# Redesign notes on a binder for an SCP-like extracellular protein

Target, an SCP-like extracellular protein from Catenulispora: MVAGLAITAPLMTLRAHDEDTVALGPDTPNSSVPTSAGPPSAATPPNAAAKAPALVPSPDPAATTGSRSLPPVSRDATRTPTSALPTRTASTAGSGAPTVQISSDEATSYEAEVVALTNDQRAAHGCPALRDDSRLRAAAVGHSVDMQARDYFDHNTPDGVTPWTRIGAQGYSDPSAENIAKGQPTPQAVVEAWMNSAGHRANILNCSSKAIGVGVQFGPGGPWWTQDFGYS
Starting binder: MSKKRKVETIMTKKELQKFLRKQDPNALVPLDPERKSEANYMAWQRLLEVFKKQPNGAVTVKQLLKALKNVPDGFEFVVEQEVQ

The predicted pose of the binder on its target:
Amino acid sequence: MVAGLAITAPLMTLRAHDEDTVALGPDTPNSSVPTSAGPPSAATPPNAAAKAPALVPSPDPAATTGSRSLPPVSRDATRTPTSALPTRTASTAGSGAPTVQISSDEATSYEAEVVALTNDQRAAHGCPALRDDSRLRAAAVGHSVDMQARDYFDHNTPDGVTPWTRIGAQGYSDPSAENIAKGQPTPQAVVEAWMNSAGHRANILNCSSKAIGVGVQFGPGGPWWTQDFGYS
Amino acid sequence: MSKKRKVETIMTKKELQKFLRKQDPNALVPLDPERKSEANYMAWQRLLEVFKKQPNGAVTVKQLLKALKNVPDGFEFVVEQEVQ
Repeated sequence: MVAGLAITAPLMTLRAHDEDTVALGPDTPNSSVPTSAGPPSAATPPNAAAKAPALVPSPDPAATTGSRSLPPVSRDATRTPTSALPTRTASTAGSGAPTVQISSDEATSYEAEVVALTNDQRAAHGCPALRDDSRLRAAAVGHSVDMQARDYFDHNTPDGVTPWTRIGAQGYSDPSAENIAKGQPTPQAVVEAWMNSAGHRANILNCSSKAIGVGVQFGPGGPWWTQDFGYS
Repeated sequence: MSKKRKVETIMTKKELQKFLRKQDPNALVPLDPERKSEANYMAWQRLLEVFKKQPNGAVTVKQLLKALKNVPDGFEFVVEQEVQ
């Protein structure tokens, strides 16, 4: 019945709203990190999946405030074991100071902080809290590591692997969304940047999502952040 | 030179649903696949798959309202219309 409708003028044409990426931009990239040390060969972690250099601060954070440098981070495939991530540990006291030091344990701490901050935004907007899911986290960590290792910034890998494929490979079959970001030096900065982007914010504030996983990878030009969501 | 002009409006998913509920449910809405959404990549790709299954890459208003159920409320669209 509807087939021949090509002869009627369409009501409207629908296009994606192509928003700015969260990789940028006005946040003065001139904040230099203390990266002058070029990479001495990073210590080789056993079982490292990629040979990312161990030293990687992002570009200087807004530098003006005695902020502390980002420590280097070595992301390897063995991080999946941390299933007891404390969602909602509020944390810490207070502090806001950008005390950013990253090791494997501290990358996990940063990822947990993004989860907590995401859930704070959701609570403020009437959505249920998300459960931190180890399968989504493994996918998100893997993507952030890959973006740094192969120097790209996209939901798809250069060889075409999609978020659905990556998340499904971890045994999670019902993803809802993915946010990515590049360059924000702290969990607070990255969540704020996503919340200031209407499309990224919509992914965070989708009350139908039930699960989240976050991955961060540091390196020159980073950090790279991935935030995966799911319906189950 | 035509006297018709094209106007673009940004609508959230909720605004688009509200607008579409007032329209002919059989009216056609083509999708322009040329632009991609980075911010809402997965939701946009799901929507593209619905449109790709239709002849000419267009859905009816009724079909679009059904597909929008799975789109986050804050997702934004560019809506292009001709005006006189």

Structures and binding changes alike come from a computational model that scores predicted interfaces; nothing here has been measured.

## Strands 1 and 2 and their loops

Step 1. The binder is changed by Glu8→Ser + Val29→Ile + Leu31→Asp. What follows for predicted binding is a large impairment, and the incumbent stays. In the incumbent, Glu8 on strand 1 forms a salt bridge with the target's Arg15, Val29 in a loop lies against the target's Met12, and Leu31 on strand 2 only grazes the target's Leu14. The variant's placement is too uncertain to give new contacts. One likely factor is that serine has no charge to offer Arg15.

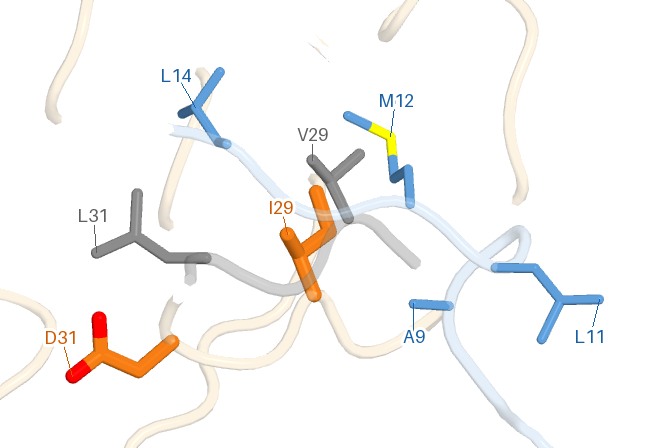
Val29→Ile and Leu31→Asp on the binder, old side chains gray and new ones orange, near the target's Leu11, Met12 and Leu14 in blue. Here and below, any dashes link polar atoms that lie close in one sampled model; the text follows the consensus of the predictions, so the two can differ.

Step 2. log: mut=Leu31→Lys + Ala39→Leu + Thr60→Ser vs ref=the incumbent -> far worse, as predicted. The incumbent is kept. Its Ala39, in the loop before helix 2, nestles against the target's Glu19, Gly199 and His200, while its backbone hydrogen-bonds to the target's Asn203. Leu31 has only a light touch on Leu14, and Thr60, in a distant loop, has no steady contact. The model finds no reliable position for the variant. Leucine is much bulkier than alanine, which may be too much for this close-packed spot.

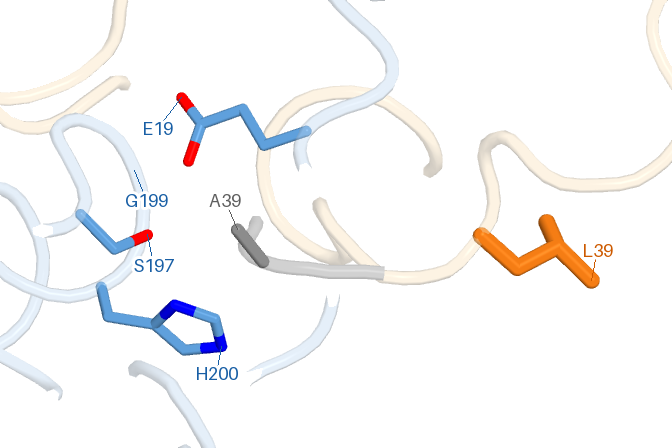
Ala39→Leu laid onto the earlier design's pose, with the target's Glu19, Gly199 and His200.

Step 3. Ile10→Ala + Pro30→Arg + Trp44→Met vs. the incumbent: predicted far weaker, so nothing is carried forward. Here the new contacts can be read. On strand 1, Ile10 covers the target's His17, but Ala10 scarcely reaches it. On strand 2, Arg30 keeps Pro10 and trades packing on Thr13 for a hydrogen bond, with backbone pairing to Met12 as well as Leu14. On helix 2, Met44 keeps Ala16 but loses the contact Trp44 makes with Arg15. Elsewhere, the binder's Leu16 and Gln23 lose their contacts with Met12 and Leu11. The smaller side chains at 10 and 44 probably cover less of the target, though the three edits cannot be separated.

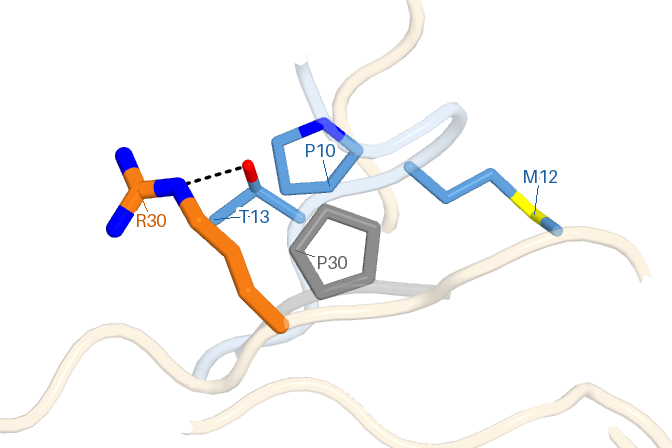
Pro30→Arg on the binder, beside the target's Pro10, Met12 and Thr13.

Step 4. The binder is changed by Gln23→Met + Asn40→His. What follows for predicted binding is a large impairment; the incumbent remains. Gln23, in a loop, lies on the target's Leu11. Asn40, in the loop leading to helix 2, hydrogen-bonds through its side chain to the backbone of the target's Gly199 and to Asn203. No trustworthy contacts emerge for the variant. Histidine replaces asparagine's compact amide with a ring, which may not fit the same polar site.

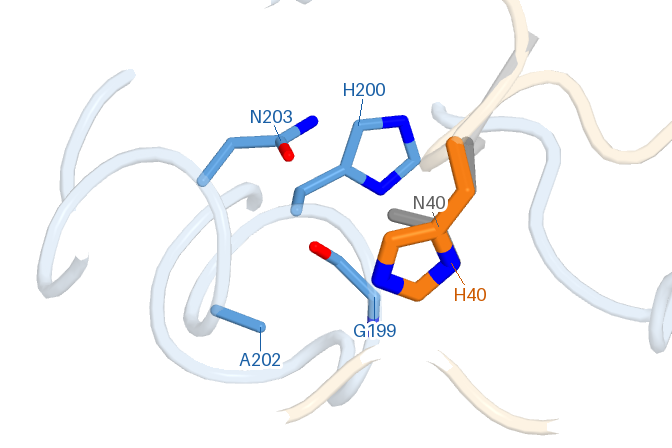
Asn40→His on the binder, near the target's Gly199, His200, Ala202 and Asn203.

## The loop into helix 2

Step 5. log: mut=Glu38→Asp + Ala39→Ser + Met42→Leu vs ref=the incumbent -> far worse, by prediction. The incumbent is retained. Its Glu38 is a hub: it packs on the target's Thr21 and His155, its side chain hydrogen-bonds to His155 and His200, and its backbone also bonds to His155. Ala39 sits by Gly199, and Met42 on helix 2 fills a greasy patch of Pro163, Trp164, Pro175 and Ala177. The variant cannot be placed with confidence. Aspartate keeps the negative charge but is shorter, so it may not serve both histidines.

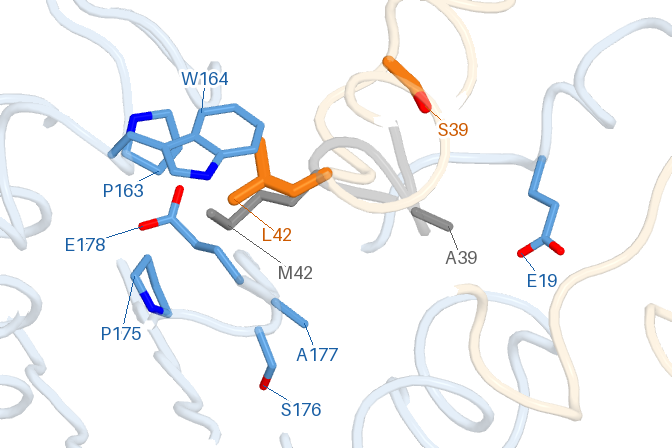
Ala39→Ser and Met42→Leu laid onto the earlier design's pose, with the target's Glu19, Pro163, Trp164, Pro175 and Ala177.

Step 6. Ser37→Ile + Tyr41→Asn + Glu76→Met vs. the incumbent: predicted far weaker, and the incumbent holds its place. Tyr41, on helix 2, packs on the target's His155 and Pro163 and hydrogen-bonds to Asn156. Glu76, on strand 3, hydrogen-bonds to His17, though it also sits near the like-charged Glu19. Ser37 makes only slight contact with Ala16 and His17. The variant's own contacts stay unresolved. Asparagine is polar but lacks tyrosine's aromatic ring, a plausible loss beside His155 and Pro163.

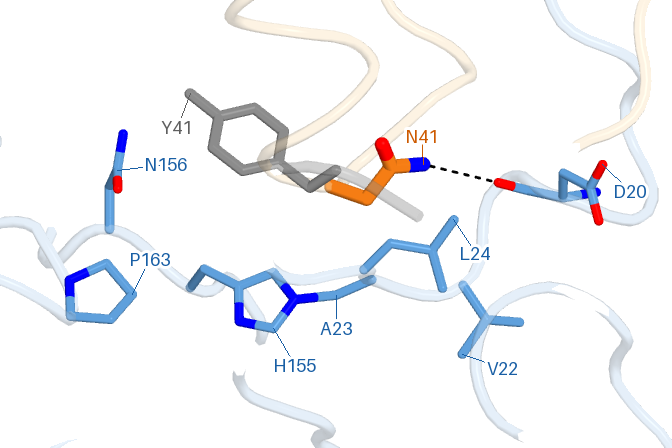
Tyr41→Asn on the binder, near the target's His155, Asn156 and Pro163.

## From strand 2 to strand 3

Step 7. The binder is changed by Pro30→Arg + Lys36→Gln + Asn40→Gln. What follows for predicted binding is enhancement, and all three edits are carried forward. Arg30 keeps proline's packing on the target's Pro10 and Thr13 and its backbone pairing with Leu14, and adds pairing with Met12. Residue 36, in a loop, grazes Ala16 and Asp18 before and after. Gln40 retains every contact of Asn40, probably because it carries the same amide group. The backbones of Glu38 and Ala39 also gain hydrogen bonds to Asp18, while Glu38 loses its packing on His155. Arg30 also appeared in step 3, so its effect may depend on its companions.

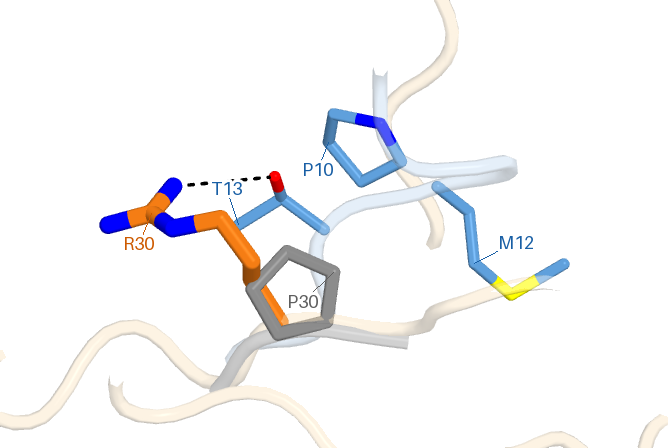
Pro30→Arg on the binder, beside the target's Pro10, Met12 and Thr13.

Step 8. log: mut=Val7→Lys + Phe77→Val vs ref=the incumbent -> better, as predicted. Both edits join the incumbent. Residue 7, on strand 1, has no steady target contact as valine or as lysine. Residue 77, on strand 3, rests on the target's Leu14 either way; valine is smaller but still nonpolar. Around them, Asp32 regains packing on Arg15 and Glu38 on His155, while Leu31 loses Leu14 and two backbone hydrogen bonds disappear. This mixed exchange does not clearly explain the gain.

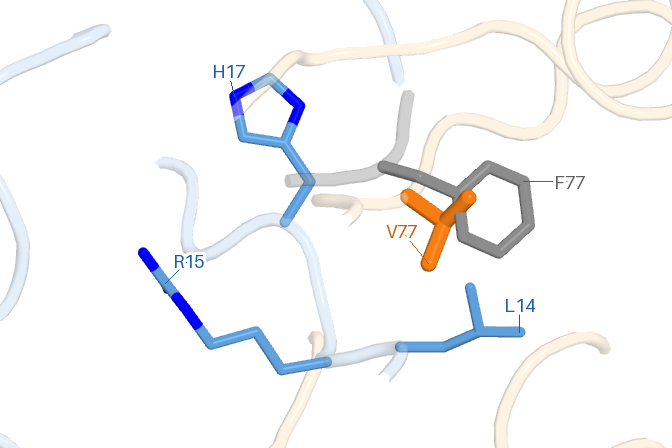
Phe77→Val on the binder, near the target's Leu14, Arg15 and His17.

## Position 40 across to strand 3

Step 9. Gln40→Asp + Tyr41→Leu vs. the incumbent: predicted far weaker, so the incumbent is unchanged. Gln40 holds the backbone of the target's Gly199 and the side of Asn203; Tyr41 covers His155 and Pro163 and hydrogen-bonds to Asn156. The variant yields no dependable arrangement to compare. Leucine is nonpolar and cannot replace tyrosine's hydrogen bond, a likely part of the loss, though Asp40 may contribute too.

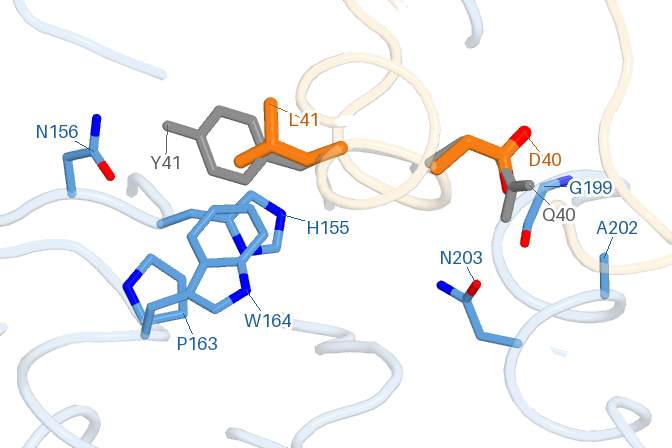
Tyr41→Leu and Gln40→Asp laid onto the earlier design's pose, with the target's His155, Asn156, Pro163, Gly199 and Asn203.

Step 10. The binder is changed by Gln23→Leu + Arg35→Leu + Glu76→Leu. What follows for predicted binding is a large impairment, and none of it is kept. Gln23 lies on the target's Leu11. Arg35, in a loop, packs on Arg15 despite the matching charge, and Glu76 hydrogen-bonds to His17 despite nearby Glu19. Where the variant would sit is unclear. Removing both like-charge pairs does not rescue it; perhaps leucine's inability to hydrogen-bond with His17 matters more.

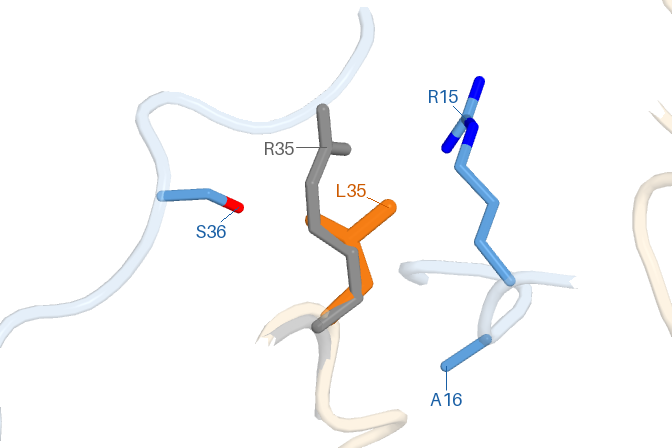
Arg35→Leu laid onto the earlier design's pose, with the target's Arg15 and Ala16.

Step 11. log: mut=Phe19→Tyr + Glu38→Arg + Leu64→Tyr vs ref=the incumbent -> far worse, by prediction. The incumbent carries on. Phe19 on helix 1 packs on the target's Met12, Leu64 on helix 3 packs on Leu14, and Glu38 bonds with His155 and His200. The variant's contacts cannot be assigned. Arginine reverses the charge at 38, which probably suits the two histidines poorly.

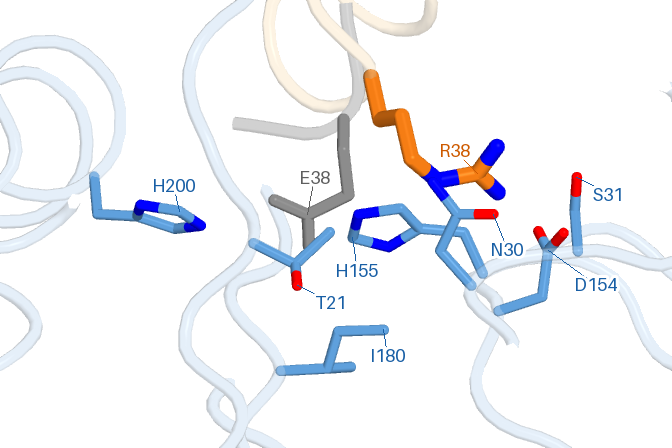
Glu38→Arg laid onto the earlier design's pose, with the target's Thr21, His155 and His200.

Step 12. Arg35→Lys + Glu76→Gln + Val78→Asp vs. the incumbent: predicted stronger, and the three edits are carried forward. Lys35 gives up packing on the target's Arg15 and just brushes Ala16. Gln76 loses the hydrogen bond to His17 but still packs there, without a like charge facing Glu19. On strand 3, Asp78 keeps valine's packing and backbone pairing with Arg15 and gains a hydrogen bond to His17. Asp32 also gains a salt bridge with Arg15, while Gln40 loses its bond to Gly199. Asp78's polar side chain, able to bond where valine could not, may help, but the edits came together.

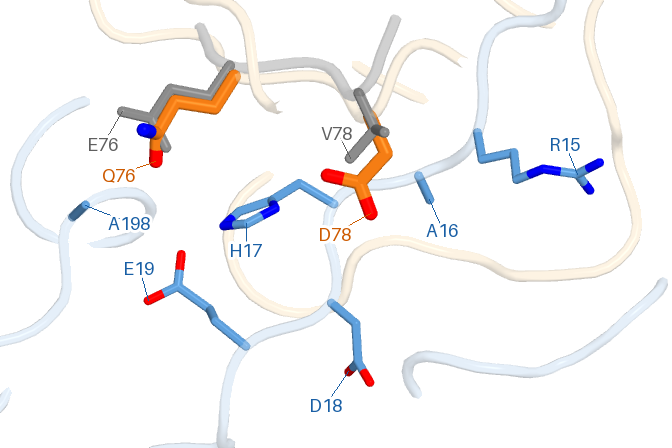
Val78→Asp and Glu76→Gln on the binder, near the target's Arg15, His17 and Glu19.

## Helix 1, position 38 and the paired strands

Step 13. The binder is changed by Phe19→His + Leu28→Ile + Glu38→His. What follows for predicted binding is a large impairment; the incumbent stands. Phe19 now packs on the target's Leu11 and Met12, Leu28 pairs backbone to backbone with Leu11, and Glu38 serves His155 and His200. The variant has no pose firm enough to interpret. Histidine is more polar than phenylalanine, a probable mismatch for Leu11 and Met12.

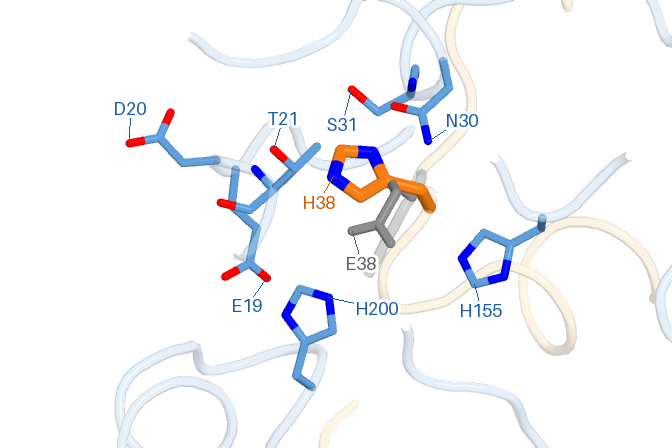
Glu38→His laid onto the earlier design's pose, with the target's Thr21, His155 and His200.

Step 14. log: mut=Glu8→Asp + Pro33→Leu + Asp78→Glu vs ref=the incumbent -> far worse, as predicted. The incumbent is not replaced. Glu8 pairs with the target's Arg15, Asp78 contacts Arg15 and His17, and Pro33, in a loop, has no steady contact. The variant's binding position is left open. Both acidic swaps preserve charge, so side-chain length may be what counts.

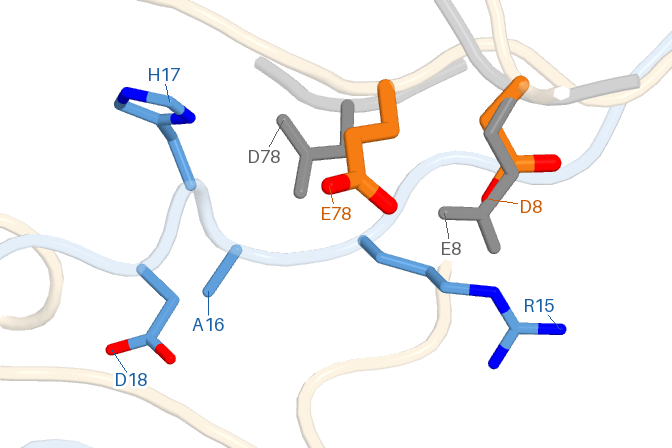
Asp78→Glu and Glu8→Asp laid onto the earlier design's pose, with the target's Arg15 and His17.

Step 15. Glu38→Asp + Tyr41→Lys + Asp78→Tyr vs. the incumbent: predicted far weaker, leaving the incumbent as it was. The edits fall on the His155 and His200 contact, the His155, Asn156 and Pro163 contact, and the Arg15 and His17 contact respectively. No settled set of new contacts is available. Lysine lacks tyrosine's aromatic ring, one probable cost among three edits.

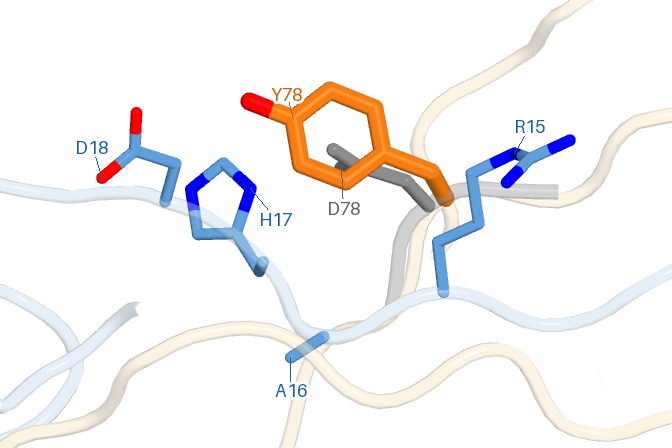
Asp78→Tyr laid onto the earlier design's pose, with the target's Arg15 and His17.

Step 16. The binder is changed by Leu31→Tyr + Asp32→Gln + Val77→Asn. What follows for predicted binding is a large impairment, and the incumbent stays. On strand 2, Asp32 pairs through its backbone with the target's Leu14 and forms a salt bridge with Arg15; Leu31 brushes Leu14, and Val77 packs on it. The variant's contacts remain undefined. Glutamine is uncharged, so it cannot keep the salt bridge.

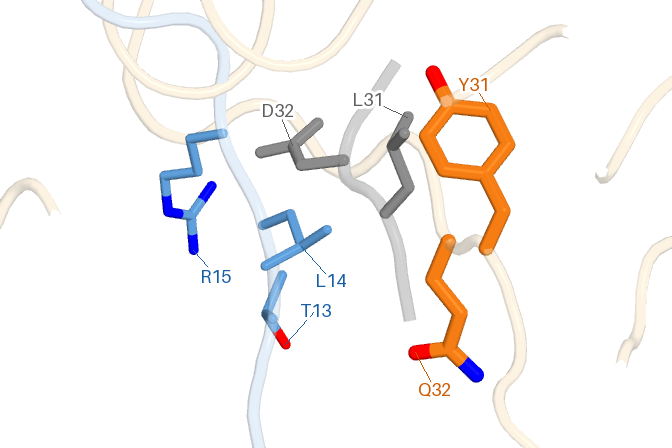
Asp32→Gln and Leu31→Tyr laid onto the earlier design's pose, with the target's Thr13, Leu14 and Arg15.

## The whole interface

The best design is the incumbent from step 12, predicted to bind far better than the start. It carries Val7→Lys, Pro30→Arg, Arg35→Lys, Lys36→Gln, Asn40→Gln, Glu76→Gln, Phe77→Val and Val78→Asp.

Final binder: MSKKRKKETIMTKKELQKFLRKQDPNALVRLDPEKQSEAQYMAWQRLLEVFKKQPNGAVTVKQLLKALKNVPDGFQVDVEQEVQ

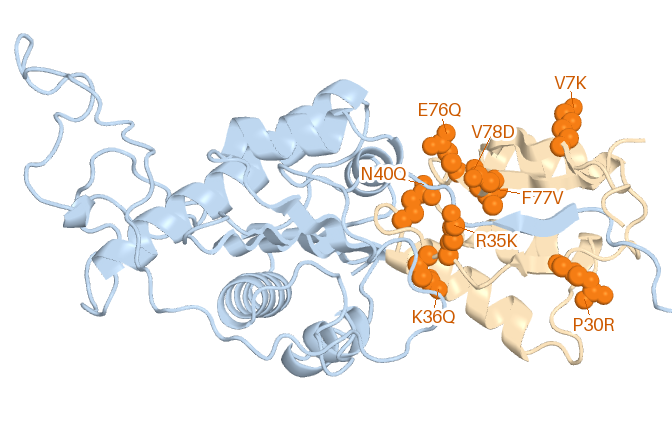
The final complex, target pale blue and binder pale orange, with the side chains that differ from the start as orange spheres.

## What this target wants from a binder

The predictions favor a long acidic side chain at 38, facing the target's His155 and His200: every set that replaced Glu38 with aspartate, arginine or histidine fared far worse. They likewise favor tyrosine at 41, where an aromatic ring and a hydrogen-bonding group meet His155, Pro163 and Asn156; asparagine, leucine and lysine all appeared in losing sets.

Around Arg15, acidic residues at 8 and 32 look worth keeping. At 78, aspartate entered with a gain, while glutamate and tyrosine came with losses. Against Leu11, Met12 and Leu14, the favored partners are largely nonpolar: Phe19, Val29, Leu64 and Val77. Gln23 is an exception that neither methionine nor leucine improved on in the sets tried.

Position 40 seems to prefer an amide, as asparagine or glutamine, and 39 a small alanine beside Gly199. At 76, glutamine fits a winning set, whereas methionine and leucine do not. Arg30 appears in both a losing and a winning set, so its value remains uncertain.

What to avoid, on these predictions, is bulk at 39, lost charge near Arg15, and substitutions at 38 or 41. Because edits always came in groups, these are leanings rather than isolated effects.